# Fitting a nanobody to the helical face of CbpM

The surface this nanobody covers on CbpM, a chaperone modulator from Bacteroidota, is mostly helical. It runs from a short strand and helices near the N-terminus, across a highly charged central helix, to a later helix that mixes acidic and hydrophobic side chains.

Target: MNQDELVALKILCTHYEVDMSFFSRLHELDLIEIYTEKQVDYVHRDKVGDIERMIRLHMELDINHEGIDTIFNLLDKIDRLESEVTSMRNKLRRYEEDL

Starting nanobody: QVKLEESGGGSVQAGGSLRLSCAASGHTEDAEEWGWFRQVPGKEREGVARILISIGLTWYADSVRDRFTISQDNAKNTVYLQMNSLKLEDTAIYYCTLRLPKGRSLRDRYDVWGQGTQVTVSS

Co-folded model of the target and the binder:
Amino acid sequence: MNQDELVALKILCTHYEVDMSFFSRLHELDLIEIYTEKQVDYVHRDKVGDIERMIRLHMELDINHEGIDTIFNLLDKIDRLESEVTSMRNKLRRYEEDL
Amino acid sequence: QVKLEESGGGSVQAGGSLRLSCAASGHTEDAEEWGWFRQVPGKEREGVARILISIGLTWYADSVRDRFTISQDNAKNTVYLQMNSLKLEDTAIYYCTLRLPKGRSLRDRYDVWGQGTQVTVSS
Repeated sequence: MNQDELVALKILCTHYEVDMSFFSRLHELDLIEIYTEKQVDYVHRDKVGDIERMIRLHMELDINHEGIDTIFNLLDKIDRLESEVTSMRNKLRRYEEDL
Repeated sequence: QVKLEESGGGSVQAGGSLRLSCAASGHTEDAEEWGWFRQVPGKEREGVARILISIGLTWYADSVRDRFTISQDNAKNTVYLQMNSLKLEDTAIYYCTLRLPKGRSLRDRYDVWGQGTQVTVSS
């Protein structure tokens, strides 16, 4: 892991005024990956946007960790279903072109 | 559709300064990170500077650290690259980038690239 691509979780804790325990619980649910080097916890900078959305759900809407997990699992399911619909439409279109 | 336009490139003597600008148009409210990259013909494109939009955290390539400064103006959807103490080796095409999430899950990312602006440093 390139150290220049990691963001210390303390930066997010200070900026958003959240405890480290919030991130630990997200990690337990496999919503985020945490990297530990020399007893400092990090996240990848490309994942900060996702983490900030989770923070806003919790802080602004009072959604707990299990609710955040449910929301993201439902969004993943929507993505999968949309891919299936696109695949089926493409198959139907090819069939119609062969007629 | 997000579009990026670079400006501010040109020719300058070694030791001089230039300021690049890149303005975004389109739906940019979900954008997460600005970047500047550069490419010398015949070589691979390399990262120069990045800034996380939400918290303002910056990253610089070692070759430009302390000489270049990235900054943003979120009200104008614009990123800047202040280039000081320019060297011959800084001659390249400079590209701005904007990283955005995609998909309904918002877990995937893609980059939008500008067309590039030439910076030429002469002795």

All structures and outcomes here are computed predictions, not measurements. Numbering runs sequentially along each chain, with no antibody scheme.

At the start, the binder's CDR2 loop lies against the target's Asp4, Val7, His15 and Glu52. CDR1 forms salt bridges with the target's Arg45 and Arg53, while CDR3 reaches from the central helix to Phe72, Leu75 and nearby acids. Each variant is built from the best design so far and compared with it.

## CDR2 and the N-terminal patch

Relative to the starting design, S54N + K102R makes the predicted interaction stronger. In CDR2, Ser54 offered a hydrogen bond to the target's Glu52. The larger Asn54 keeps that bond, rests against Glu52 and adds a backbone hydrogen bond with the target's His15. CDR3 position 102 has no steady contact either way, so Asn54 is the likelier contributor, though it is not tested alone. Both replacements carry forward.

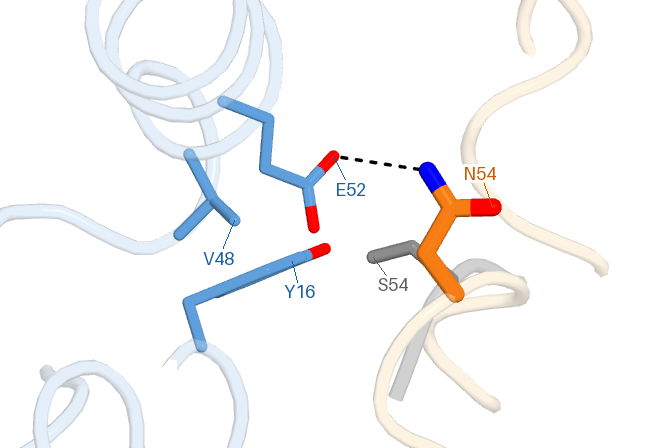
S54N near the target's Tyr16, Val48 and Glu52, with the old side chain gray, the new one orange and target residues blue. Here and below, any dashes link polar atoms that lie close in one sampled model; the text follows the consensus of the predictions, so the two can differ.

In silico, E33D + I51V + W59T + R104K should leave affinity about the same. Asp33 in CDR1 preserves the salt bridge to the target's Arg45, and Val51 in CDR2 only grazes that residue. Nearby, Thr59 gives up tryptophan's hold on the target's Asp4, and Lys104 in CDR3 loses the bridge to Glu82. New contacts from the binder's Leu106 to the target's Phe72 and Leu75 may compensate. The variant is not kept.

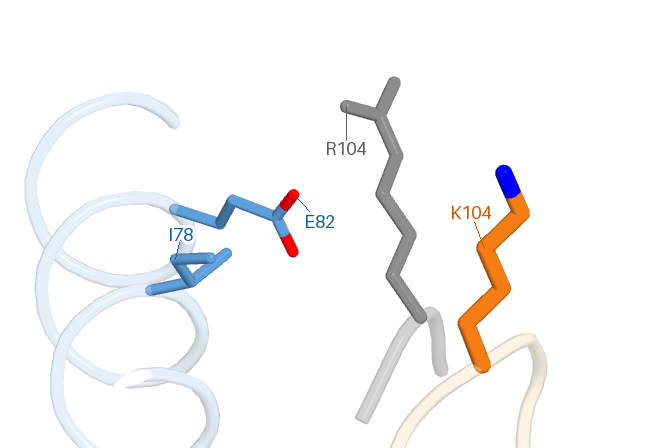
R104K beside the target's Ile78 and Glu82.

The predicted effect of L57F on affinity is beneficial. Leu57 in CDR2 touched the target's Val7 and Ile11, whereas Phe57 lies against Leu6, Val7 and Arg45. A broad ring plausibly covers this patch better, since the stem of an arginine also offers nonpolar surface. The binder's framework Arg65 gains a salt bridge to the target's Asp4 as well. Phe57 joins the best design so far.

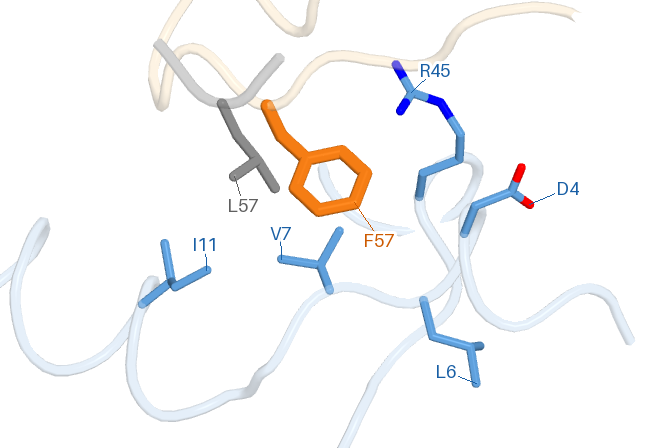
L57F among the target's Asp4, Leu6, Val7, Ile11 and Arg45.

Taken alone, the T58P variant may well bind about as tightly as the best design so far. Threonine and proline both merely brush the target from this CDR2 position. The neighboring Phe57 shifts, trading nonpolar contact with the target's Leu6 and Arg45 for Asp4, Ile11 and a backbone hydrogen bond with Arg45. The exchange looks even, and Thr58 stays.

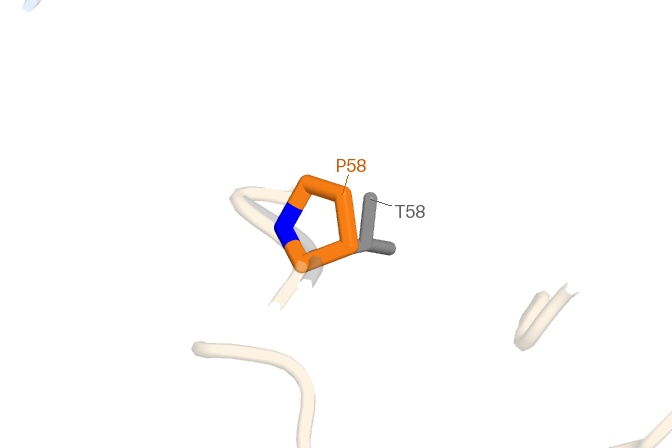
T58P, with no target residue close enough to be drawn.

## CDR1, CDR2 and the central helix

E32D + N54S + F57L + R104L makes the modelled interaction much weaker. Ser54 loses the hydrogen bonds with the target's His15 and Glu52, and Leu57 retains only Val7. Leu104 trades its salt bridge to the target's Glu82 for contact with Ile78 and Asp79, while Asp32 in CDR1 gains a bridge to Arg53. Undoing the earlier CDR2 replacements probably accounts for much of the loss.

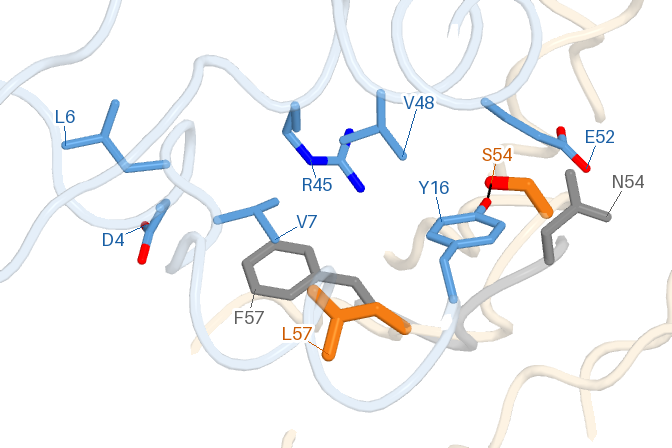
N54S and F57L near the target's Val7, Tyr16, Arg45 and Glu52.

In silico, E32D by itself should lower affinity. Glu32 skimmed the target's Gly49, and the shorter Asp32 settles against it without forming a salt bridge. The binder's Ser105 loses a backbone hydrogen bond with the target's Arg53, but other contacts appear, so the cause is unclear. Glu32 stays.

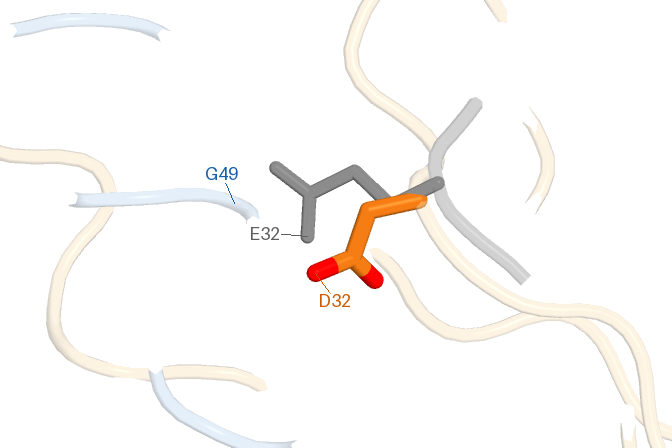
E32D next to the target's Gly49.

The expected effect of D30S + L52T + N54D + F57Y on affinity is strongly detrimental. The model cannot place this variant reliably, so its contacts are unknown. Asp30 in CDR1 had no steady partner, but Leu52 in CDR2 lay against the target's Arg45 and Val48. Threonine offers less nonpolar surface there, Asp54 could repel the target's Glu52, and Tyr57 brings a hydroxyl to a largely nonpolar patch. Any of these might contribute.

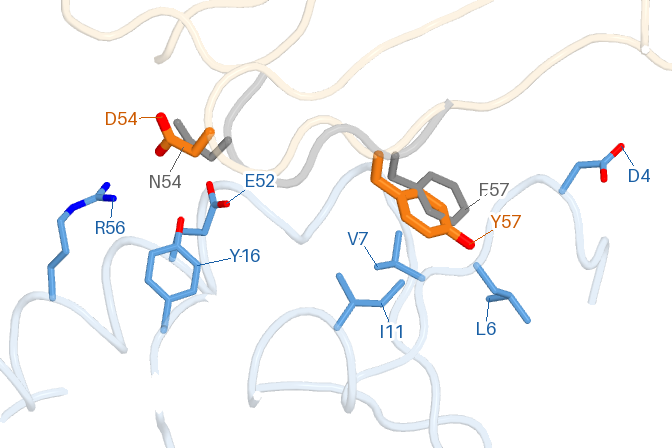
F57Y and N54D near the target's Leu6, Val7, Tyr16 and Glu52.

The T58V variant may well bind as tightly as the best design so far. Valine has nearly threonine's shape and makes the same glancing contact with the target's Arg45, so the hydroxyl appears dispensable. The replacement is not adopted.

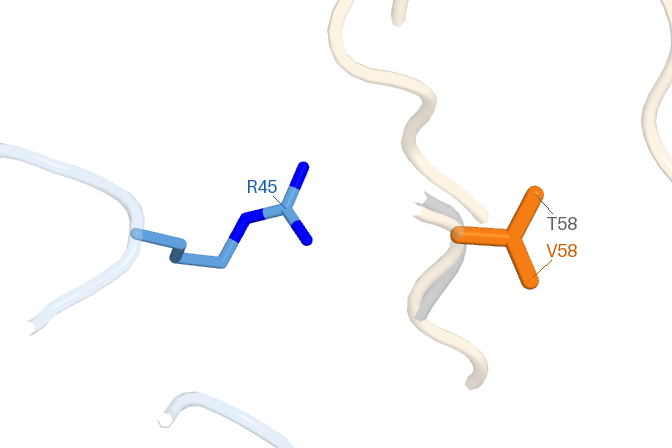
T58V beside the target's Arg45.

Against the best design so far, L52Y + F57L makes the predicted interaction far weaker. Tyr52 still meets the target's Val48 but loses Arg45, and Leu57 loses both Leu6 and Arg45. Leucine is already the less favored choice at 57, so tyrosine's share of the loss is uncertain.

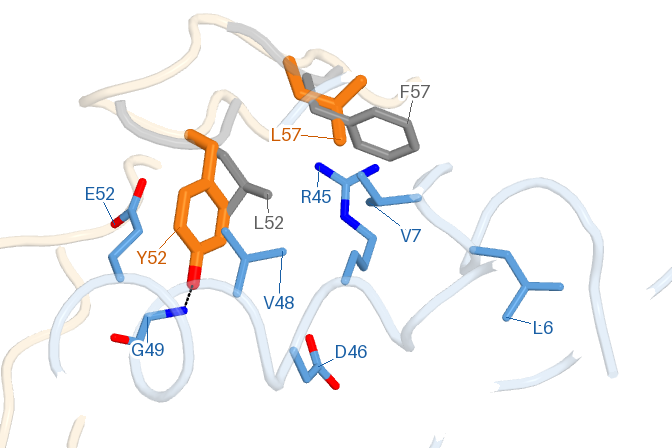
L52Y and F57L around the target's Leu6, Val7, Arg45 and Val48.

## Charges and nonpolar contacts in CDR3 and CDR2

In silico, S105R + R109Y should reduce affinity. In CDR3, Ser105 formed hydrogen bonds with the target's Arg53 and Asp79, and Arg105 instead makes salt bridges with Asp79 and Glu82. Tyr109 escapes the like charge of the target's Arg53 but gives up arginine's bridge to Asp50. The new charge pairs apparently do not repay what is lost, perhaps because water weakens exposed salt bridges.

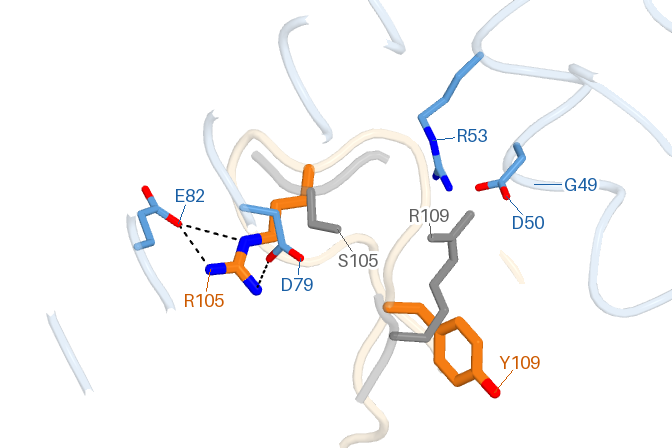
S105R and R109Y near the target's Asp50, Arg53, Asp79 and Glu82.

The computed effect of L52D on affinity is severely detrimental. No dependable binding arrangement emerges, and here a single replacement is responsible. Leucine covered the target's Val48 and part of Arg45. Aspartate would bring a charge onto that nonpolar surface, close to the target's acidic Glu52, which is a plausible reason for the drop.

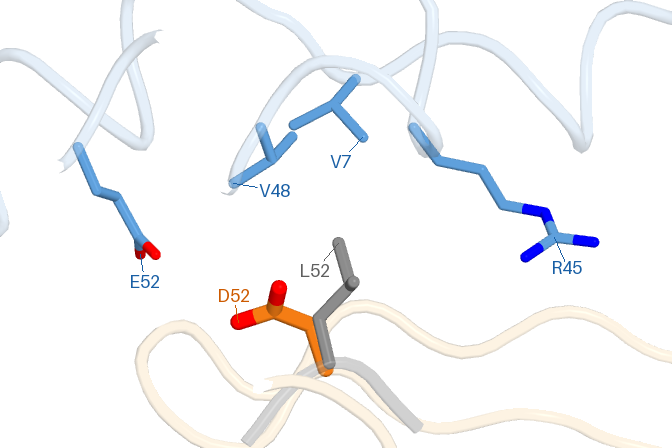
L52D among the target's Val7, Arg45, Val48 and Glu52.

The L52W + N54A variant may well bind far less tightly than the best design so far. Its position on the target is also unresolved. Tryptophan may be too bulky for leucine's place by the target's Val48, and alanine cannot supply asparagine's side-chain hydrogen bond to Glu52. The two effects cannot be separated.

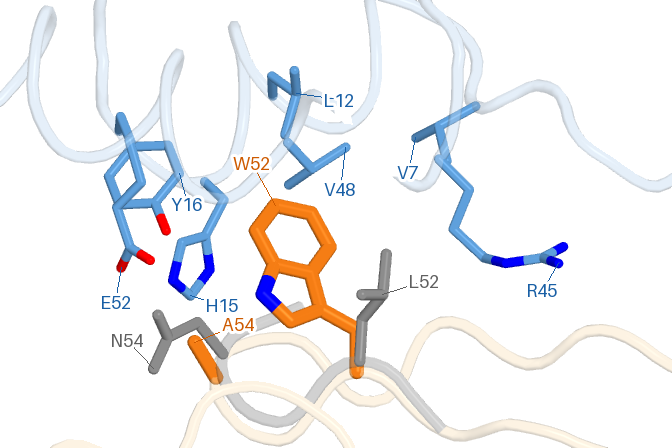
L52W and N54A near the target's His15, Arg45, Val48 and Glu52.

D30Y + R99K + L106W + R107Y makes the predicted interaction neither stronger nor weaker. In CDR3, Trp106 keeps leucine's contacts with the target's Arg53, Phe72 and Leu75 and extends to its Met54 and Leu57. Tyr107 leans on the target's Asp50 and Phe72 but forfeits the salt bridge to Asp76, which may cancel any benefit. The binder's Tyr30 and Lys99 make little or no contact. None of these carries forward.

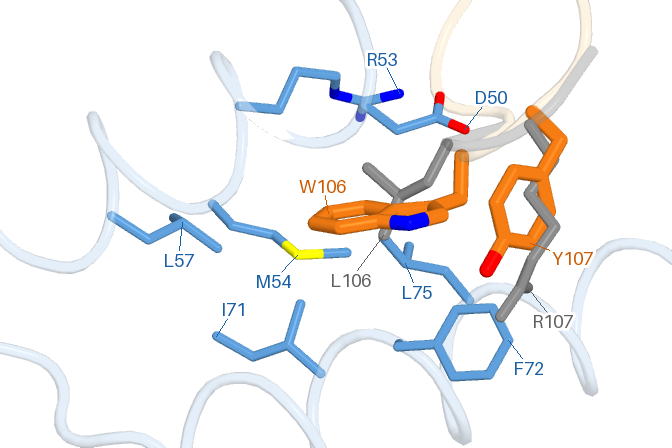
L106W and R107Y beside the target's Asp50, Arg53, Met54, Phe72 and Leu75.

In silico, I51H + L106R should lower affinity sharply. Arg106 abandons the target's Phe72 and Leu75 and sets a positive charge beside Arg53. His51 loses isoleucine's faint contact with the target's Arg45, and the neighboring Leu52 comes away from Arg45 and Val48. Both loops lose nonpolar contact, so either replacement could be responsible.

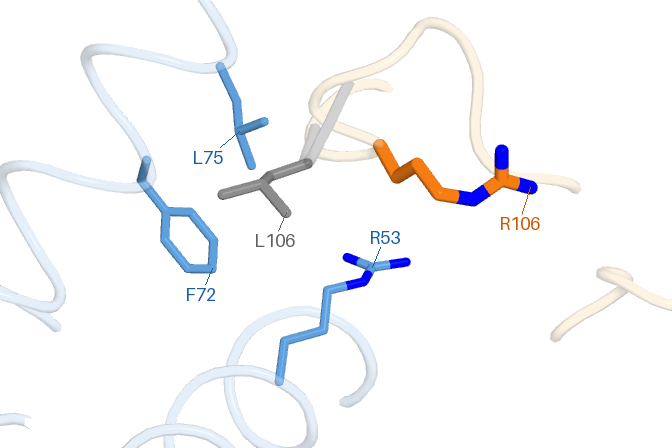
L106R near the target's Arg53, Phe72 and Leu75.

## Across the whole binding face

The predicted effect of N54L + F57W + R107Y + R109F on affinity is highly detrimental. The model finds no trustworthy fit, leaving only chemistry to go on. Leu54 cannot make asparagine's bond to the target's Glu52, and Trp57 may crowd the patch around Val7. The aromatic residues in CDR3 cannot form the arginines' salt bridges to the target's Asp76 and Asp50.

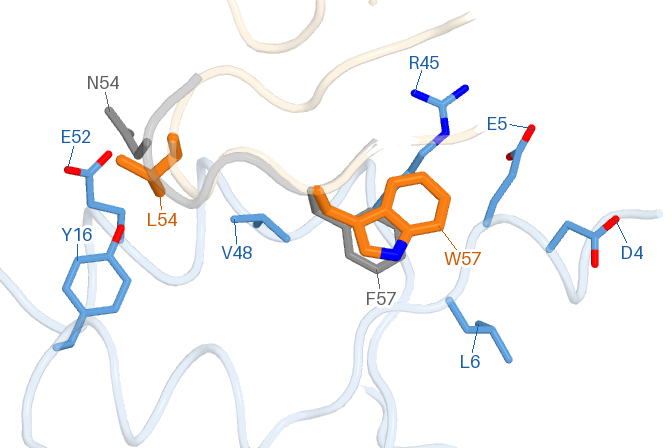
F57W and N54L near the target's Leu6, Tyr16, Arg45 and Glu52.

The E32S + I55S + S105K + L106Y variant may well bind much less tightly than the best design so far. Its placement is too uncertain to read contacts from. Ser55 removes the CDR2 side chain that covered the target's Leu12 and His15, while Lys105 and Tyr106 enlarge residues that sat against its Arg53. Glu32 had only a light contact to lose. No single cause is isolated.

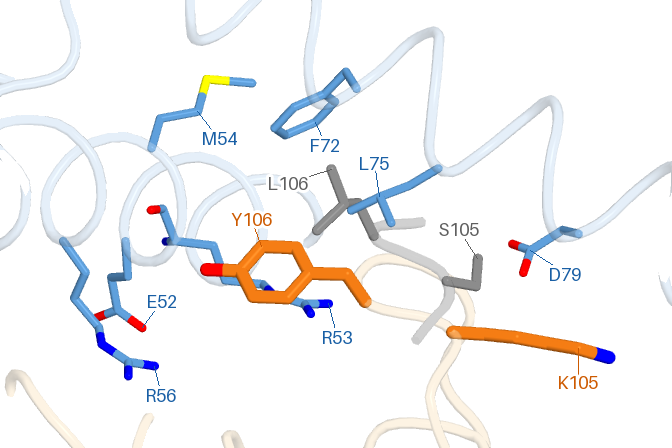
L106Y and S105K, with the variant laid onto the earlier design's pose, near the target's Arg53, Phe72, Leu75 and Asp79.

Relative to the best design so far, D30N + E32D + T58P + R99P makes the predicted interaction stronger. Asp32 now forms a salt bridge with the target's Arg53, despite lying near Glu52, and Pro58 comes with the same shift of Phe57 seen earlier. Neither Asn30 nor Pro99, in CDR3, touches the target steadily. Since E32D alone was unfavorable and T58P neutral, the gain seems to depend on the other replacements or on the combination, perhaps through loop shape. All four carry forward.

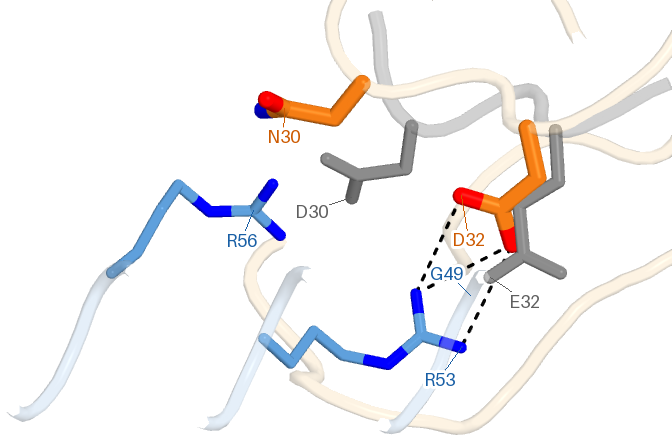
E32D and D30N near the target's Gly49, Arg53 and Arg56.

In silico, L52R + F57L should lower affinity greatly. Arg52 keeps contact with the target's Arg45 and Val48 and even adds a salt bridge to Glu52. However, Leu57 loses the target's Asp4 and Ile11, and the binder's Arg50 and Tyr60 lose their bonds to Asp46 and Asp4. The new bridge does not appear to offset these losses, and the variant is dropped.

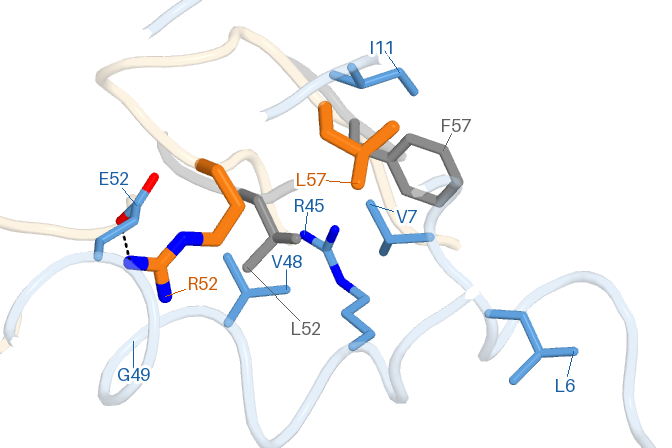
F57L and L52R among the target's Val7, Ile11, Arg45, Val48 and Glu52.

## What this surface asks of a binder

The best design overall carries D30N + E32D + S54N + L57F + T58P + R99P + K102R. It is predicted to bind far better than the start, with a confidently modelled interface.

Final nanobody: QVKLEESGGGSVQAGGSLRLSCAASGHTENADEWGWFRQVPGKEREGVARILINIGFPWYADSVRDRFTISQDNAKNTVYLQMNSLKLEDTAIYYCTLPLPRGRSLRDRYDVWGQGTQVTVSS

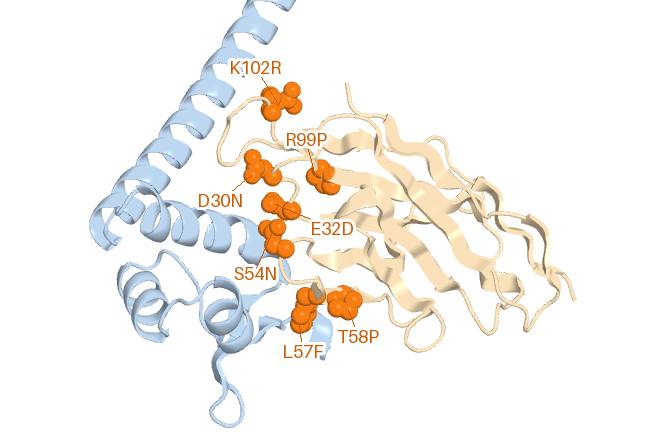
The whole final complex, with the target pale blue, the binder pale orange and side chains that differ from the start as orange spheres.

The predictions favor an interface anchored by CDR2. Binder position 57 does better with phenylalanine than leucine over the target's Val7 and Ile11. Position 52 suits leucine against the target's Arg45 and Val48: every variant that changes it fares far worse, though only aspartate is tested alone. Asn54 supplies hydrogen bonds with the target's Glu52 and His15, and Ile55 covers Ile11, Leu12 and His15. Position 58 is tolerant, accepting threonine, valine or proline.

In CDR3, the predictions favor a hydrophobic residue at 106, near the target's Leu75. Arg107 pairs with the target's Asp50 and Asp76, although a variant with Trp106 and Tyr107 does about as well. In CDR1, acids at 32 and 33 meet the target's Arg53 and Arg45, but Asp32 is favored only in combination.

The changes to avoid, on these predictions, are a negative charge at binder position 52 and a smaller side chain at 57. With less certainty, the same goes for bulk or positive charge at 52, loss of the amide at 54, and arginine at 106. An extra salt bridge is not enough to improve predicted binding when the surrounding fit suffers.